# Fitting a nanobody to ribonuclease VapC

A tryptophan, set in a helix among charged side chains, is the most distinctive residue of this site on the target, ribonuclease VapC from Myxococcota.

Target sequence: MFLVDTNIVSELPRPRPAMEVVRWLQRQPIIMLSVISVEELAFGVARAPVNRRAKLARWLDDLVEAARIVEVTEPIARAAGELRAAREIAGRRVAQADMLIAATALVHGFSLVTRNVRDFVECGVALIDPFED

Starting nanobody: EVQLVESGGGLVQPGGSLRLSCTASGMILLFLYVGWYRQAPGNQRELAATITYGYWTNYADSVKGRFTISRDKNTVYLQMNSLKPEDTAVYYCHLELVDRSDGDVDYWGQGTQVTVSS

This is the structural model for those sequences.
Amino acid sequence: MFLVDTNIVSELPRPRPAMEVVRWLQRQPIIMLSVISVEELAFGVARAPVNRRAKLARWLDDLVEAARIVEVTEPIARAAGELRAAREIAGRRVAQADMLIAATALVHGFSLVTRNVRDFVECGVALIDPFED
Amino acid sequence: EVQLVESGGGLVQPGGSLRLSCTASGMILLFLYVGWYRQAPGNQRELAATITYGYWTNYADSVKGRFTISRDKNTVYLQMNSLKPEDTAVYYCHLELVDRSDGDVDYWGQGTQVTVSS
């Protein structure tokens, strides 16, 4: 099972999306997203140029309806806090959102699909970059 | 498997309006290009309008300002206003998948006749 990071699905509504991303997603029987990715996408839609905002909001609604949204449960929140603390102690700068997404994948035993593999190195989550040959 | 069901064609007087619809089953949210083509007798099939997954639209010059393509989930619409006799054609719904290693797949509807005559 694959949890898809925000930067993968955000490619889809572009005028010229990366074809590797589109092909990879078309092969999946289901798209699984963290609720944290929904927050990040909603933020991006709200900041979009005025002439695109309504269309992107519609796109986000379509995506959320079609995808399986994975929520942050109490065990996921605990795991995310532990990951963030461990990475800070190791001298790494980490985003809270990234650790919540990684913890979601870990608790469910999902692989995380992302282009930003570096942000998740040593989190203990299996990583897939759909752009890798 | 993707199936396309078209409706909304018919006979209309010049200046009239019709609304075509095309309902797709299957992986419709991931189809990048959805559109309407038309073919008049003795002519080649030509693009009328397209809409993408991200709601980007494109129109043939011959229909700009008169036709509006829109999408609601699995259904793609073509609102045709100010119809002219030269709009008479069979209109086909078309879905285009992005190229894959195992070959491209295009899906076509069966076509719906639009006839504009006085």

All structures and binding effects here come from computation, not experiment. Numbering is sequential along each chain. Each round makes substitutions in the parent, the best nanobody so far.

## The CDR2 and CDR3 loops

What does Tyr53Gln in CDR2 do?

Predicted binding is about the same, so the parent stays. With either the aromatic ring or the smaller amide, the nanobody cannot be placed reliably, leaving no contacts to interpret.

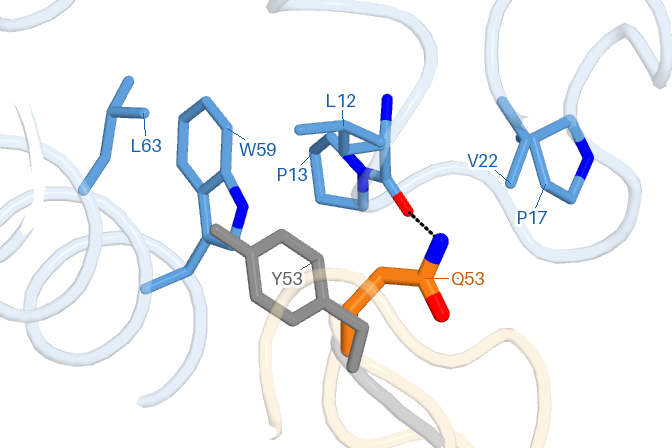
Tyr53Gln, with the old side chain gray, the new one orange, and target residues including Leu12 and Trp59 blue. Each close-up shows one of several predicted models, with close polar atoms joined by dashes; the discussion ignores those that don't recur across predictions.

How does reversing a CDR3 charge with Asp104Lys fare?

The variant is predicted to bind more tightly and becomes the parent. A credible complex now emerges, although Lys104 only grazes target Met19. So faint a contact does not explain the gain.

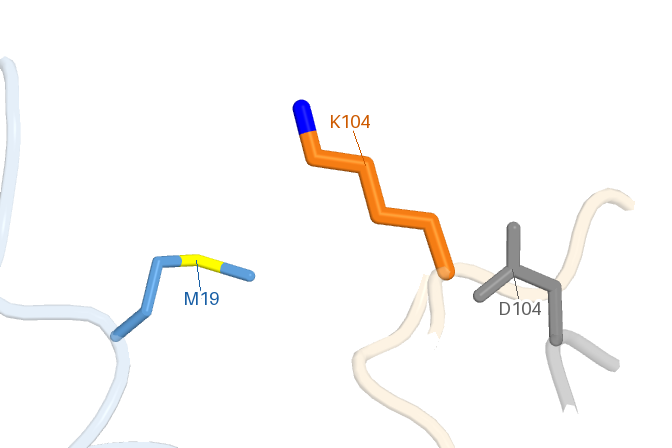
Asp104Lys beside target Met19.

What follows from enlarging a CDR2 ring with Tyr55Trp?

This nanobody is predicted to bind more weakly. Binder Tyr55 rests against target Lys55, Arg58 and Trp59 and hydrogen-bonds to Asp62. Tryptophan keeps the packing and makes a backbone hydrogen bond to target Arg52, but loses the Asp62 bond, which probably accounts for the cost.

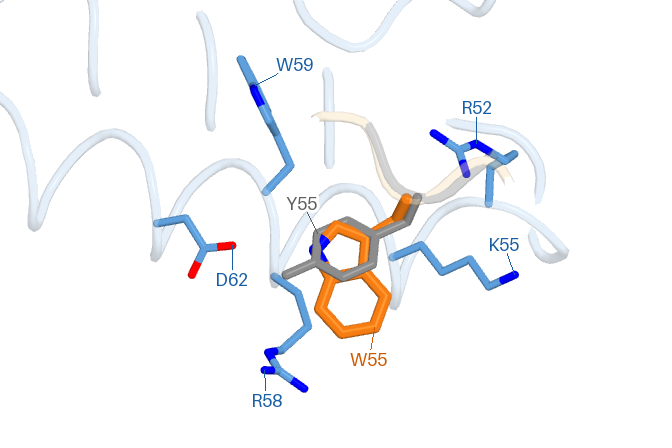
Tyr55Trp among target Arg52, Lys55, Arg58, Trp59 and Asp62.

And if Tyr55Gly removes that side chain?

Predicted binding is far weaker, with no dependable placement on the target. Glycine offers neither the ring that meets target Trp59 nor the hydroxyl for Asp62, and it may also loosen the loop.

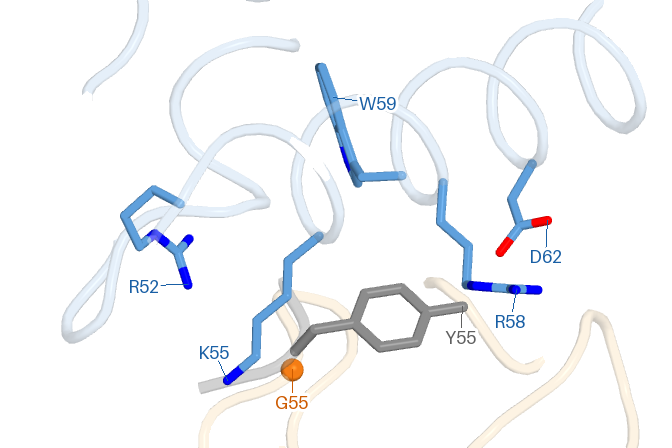
Tyr55Gly with target Arg58, Trp59 and Asp62.

What comes of Phe31Tyr/Val98Ser, in CDR1 and CDR3?

The pair is predicted to bind more weakly. Either ring at binder position 31 merely brushes target Gln26. Val98, however, lies against target Met19, Val22 and Arg23 and makes a backbone hydrogen bond to Gln26, whereas serine only skims Met19 and Arg23. Lost nonpolar packing is the likely cause, though neither substitution is tested alone.

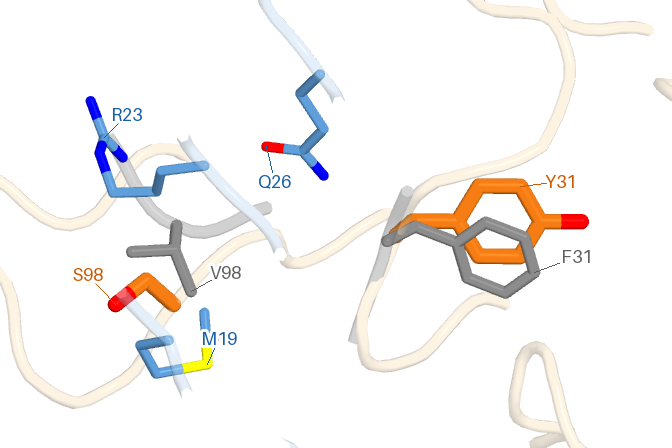
Phe31Tyr/Val98Ser near target Met19, Arg23 and Gln26, with the old binder laid onto the new pose.

How does Tyr55His/Asp102Ser compare with the parent?

It is predicted to bind far more weakly, and its position becomes uncertain. Binder Asp102 has no lasting contact to lose, so suspicion falls on histidine, which may be too short and polar to replace tyrosine against target Trp59 and Asp62. Serine could also contribute.

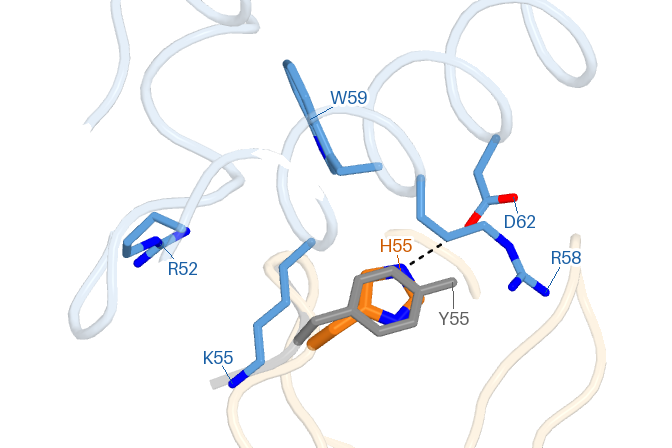
Tyr55His with target Lys55, Trp59 and Asp62.

What if Tyr55Phe removes only the hydroxyl?

The model has this variant binding more weakly, so tyrosine stays. Phenylalanine still fits against target Lys55, Arg58 and Trp59 but cannot hydrogen-bond to Asp62. This is the cleanest evidence that the bond matters in addition to the packing.

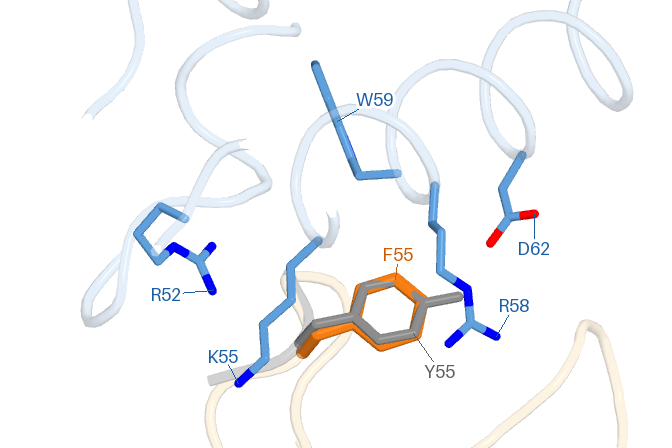
Tyr55Phe beside target Lys55, Arg58, Trp59 and Asp62.

What is the effect of Asp102Gly in CDR3?

Tighter binding is predicted, and the substitution is carried forward. Where aspartate has no consistent partner, Gly102 makes a backbone hydrogen bond to target Arg23. Glycine's flexibility may let the main chain turn toward that helix.

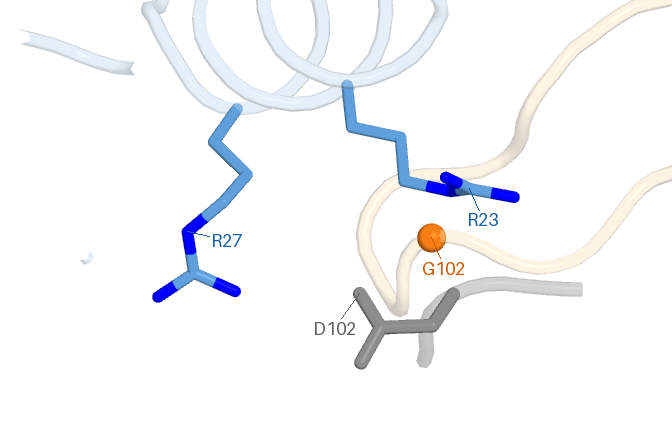
Asp102Gly near target Arg23 and Arg27.

How does Tyr55Gly behave in this parent?

Again it is predicted to bind far more weakly, without a well-defined complex. The altered CDR3 apparently cannot make up for losing tyrosine's packing and its bond to target Asp62.

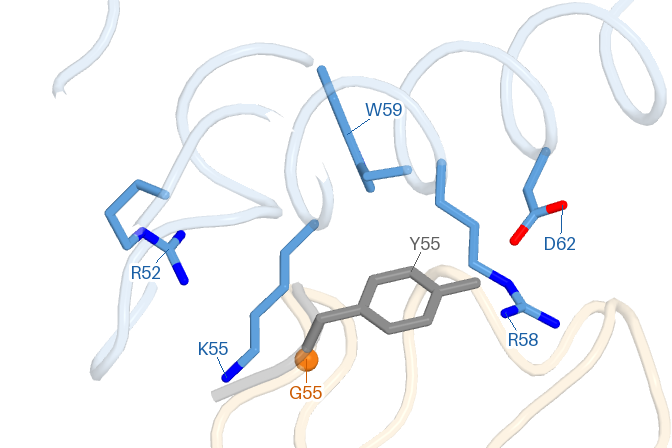
Tyr55Gly with target Arg52, Trp59 and Asp62.

## CDR1 and its neighboring loops

Where does Leu29Phe/Lys104Asp lead?

It leads to weaker predicted binding and is dropped. Binder Leu29 has only glancing contacts, while phenylalanine settles against target Ile31, Leu63 and Ala66. Asp104 trades lysine's brush with target Met19 for a salt bridge to Arg23. These apparent gains do not explain the result, although restoring Asp104 does undo an earlier improvement.

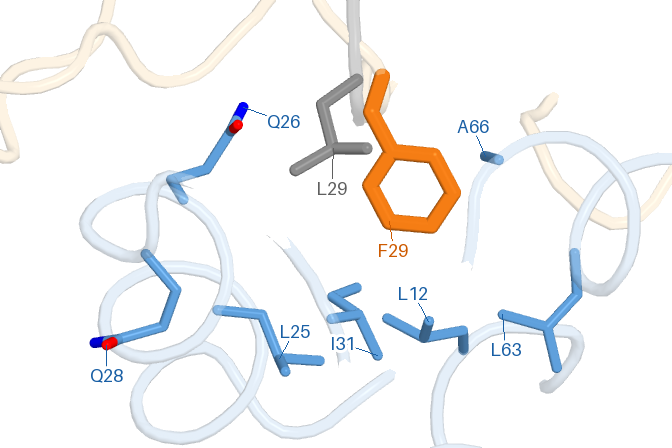
Leu29Phe near target Ile31, Leu63 and Ala66.

What happens when Gly54Arg/Tyr55Phe changes adjacent CDR2 residues?

The nanobody is predicted to bind far more weakly and can no longer be placed with confidence. In the parent, Gly54 makes a backbone hydrogen bond to target Arg52. Tyr55Phe alone costs less in an earlier parent, suggesting that arginine adds harm, perhaps through bulk or repulsion from target Arg52, Lys55 and Arg58.

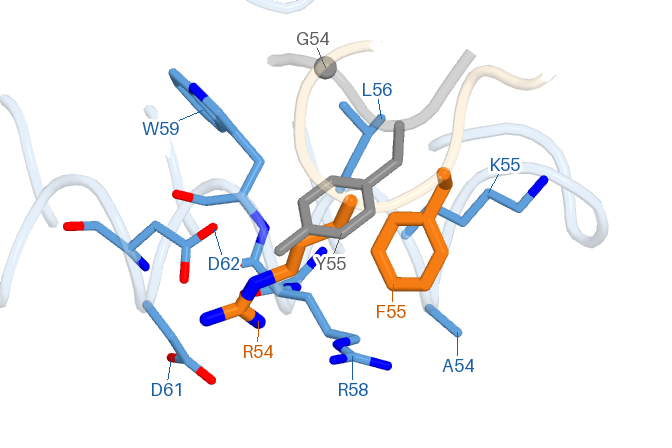
Gly54Arg/Tyr55Phe laid onto the earlier design's pose, near target Lys55, Arg58 and Asp62.

How does Trp56Val/Asp99Gly, in CDR2 and CDR3, turn out?

Much weaker binding is predicted. Binder Trp56 hydrogen-bonds to the backbone of target Pro13 and lies against Arg14, Pro15 and Arg52; valine retains only Pro15. Position 99 merely shifts a faint contact from target Gln26 to Arg23.

Binder Leu30 gains packing with target Ile31, but the nanobody's Gly54, Val98 and Gly102 lose their backbone hydrogen bonds. Removing the broad indole plausibly unsettles the interface, though Gly99 may share the blame.

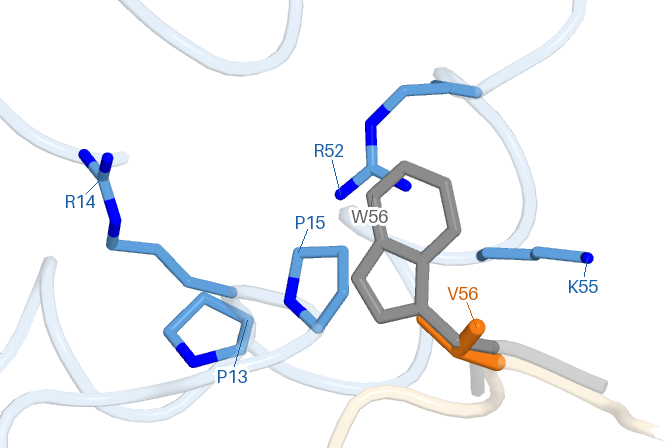
Trp56Val beside target Pro13, Arg14, Pro15 and Arg52.

What does Leu30Glu/Tyr33Trp do in CDR1?

This pair is predicted to bind far more weakly, with no trustworthy placement. Binder Leu30 sits against target Leu12, Leu25 and Gln26, whereas Tyr33 has no regular contact. Burying a carboxylate among leucines would be costly, but the larger ring's effect cannot be separated out.

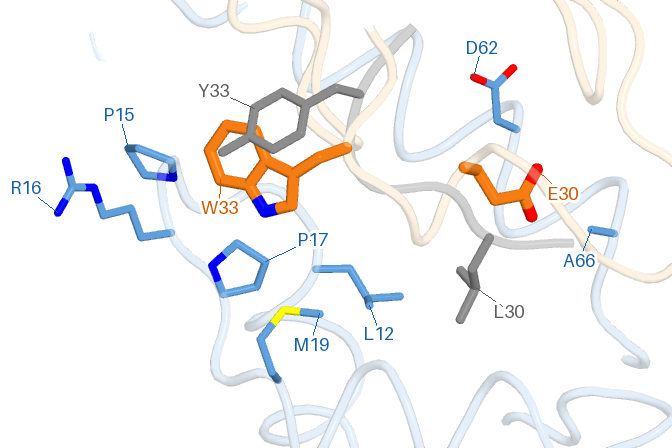
Leu30Glu/Tyr33Trp with target Leu12, Met19 and Asp62.

What about the smaller, branched side chains of Leu30Val/Tyr53Ile?

The variant is predicted to bind more tightly, and both are kept. Val30 preserves leucine's contacts and adds target Val22, while Ile53 keeps target Leu12 but gives up Trp59.

Elsewhere, binder Leu32 meets target Val22, binder Leu97 meets Gln26, and framework Asp72 forms a salt bridge with target Arg58, although Gly102 loses its bond. Less bulk may let the nanobody seat more snugly, but neither substitution can claim sole credit.

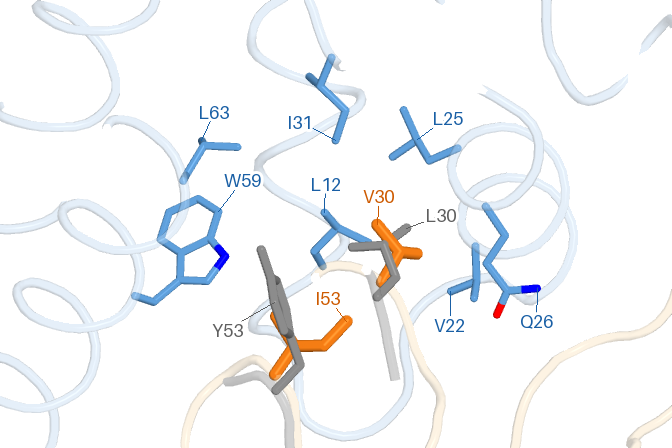
Leu30Val/Tyr53Ile among target Leu12, Val22, Leu25 and Trp59.

## The nonpolar patch and its rim

What results from Leu29Ile/Arg100Asp?

Predicted binding tightens, making this the parent. Binder Arg100 sits near the similarly charged target Arg27, whereas aspartate lightly touches Arg23 and Arg27. Position 29 keeps target Ala66 and exchanges Asp62 for the nonpolar Ile31. Relieved repulsion and better-matched packing could both contribute.

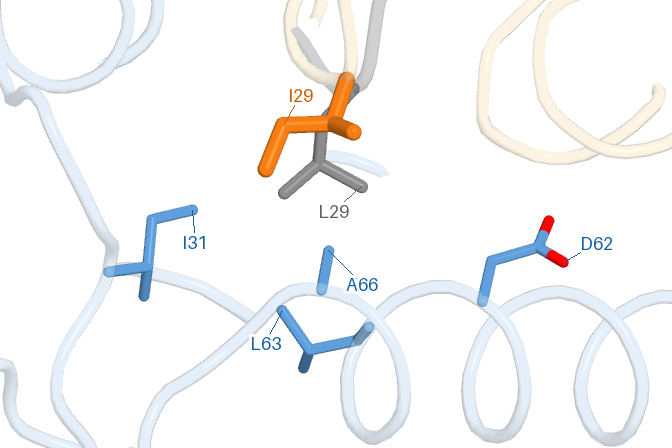
Leu29Ile near target Ile31, Asp62 and Ala66.

Does trimming a carbon with Ile53Val matter?

The variant is predicted to bind about as tightly, so isoleucine remains. Both side chains rest on target Leu12, suggesting that either suffices. New packing of binder Ile29 against target Leu63 and a backbone hydrogen bond from Asp100 to target Arg23 bring no clear benefit.

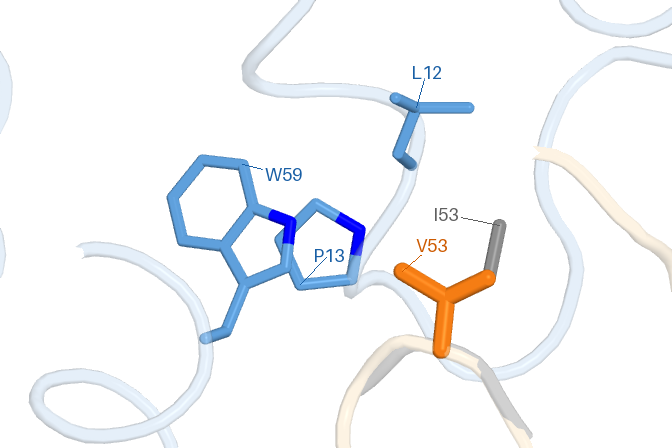
Ile53Val beside target Leu12, Pro13 and Trp59.

How does the interface respond to Val30Arg?

The nanobody is predicted to bind far more weakly. Valine nestles against target Leu12, Val22, Leu25 and Gln26. Arginine instead makes a backbone hydrogen bond to Gln26 and bonds to the main chain of target Gln28 and Pro29.

Binder Ile29, Trp56 and Asp100 gain packing, but Leu32 and Val98 leave target Val22, and framework Lys73 loses its salt bridge to target Glu65. As with glutamate, a charge seems ill suited to this patch.

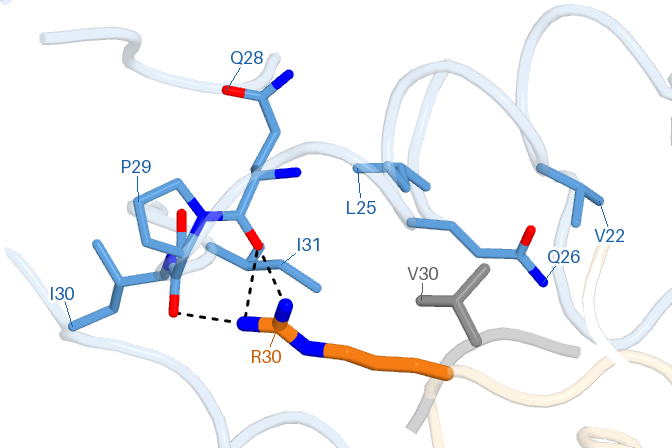
Val30Arg with target Val22, Leu25, Gln26, Gln28 and Pro29.

## The whole interface

The best design carries Leu29Ile/Leu30Val/Tyr53Ile/Arg100Asp/Asp102Gly/Asp104Lys. It is predicted to bind far more tightly than the starting nanobody, with a confidently modelled interface.

Final sequence: EVQLVESGGGLVQPGGSLRLSCTASGMIIVFLYVGWYRQAPGNQRELAATITIGYWTNYADSVKGRFTISRDKNTVYLQMNSLKPEDTAVYYCHLELVDDSGGKVDYWGQGTQVTVSS

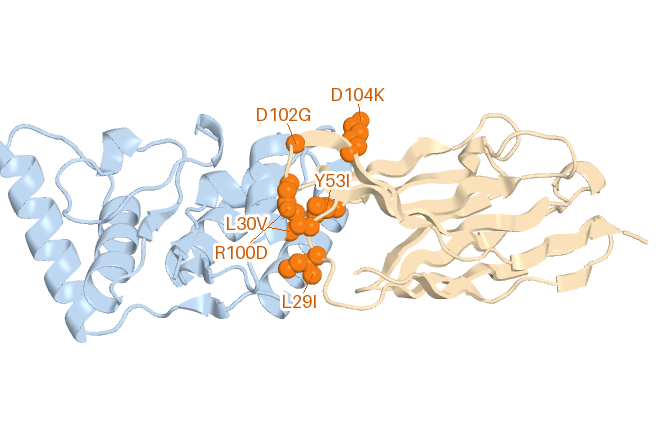
The final complex, with the target pale blue, the binder pale orange and side chains that differ from the start as orange spheres.

The predictions favor two aromatic residues in CDR2. Tyr55 supplies a ring for target Lys55, Arg58 and Trp59 and a hydroxyl for Asp62, while binder Trp56 covers the target's Pro13 loop. Beside them, Gly54 bonds to target Arg52, and framework Arg71 and Lys73 pair with target Asp62 and Glu65.

They also favor compact nonpolar side chains against target Leu12, Met19, Val22 and Leu25: valine at binder positions 30 and 98, leucine at 32, and isoleucine or valine at 53. At the rim, the nanobody does best with Ile29, Asp100, Gly102 and Lys104.

The modelled results argue against replacing Tyr55 or putting a charge at binder position 30. Less certainly, since the evidence comes from paired substitutions, they discourage shrinking Trp56, making Val98 polar, or placing arginine at 54 or 100 near the target's own positive charges.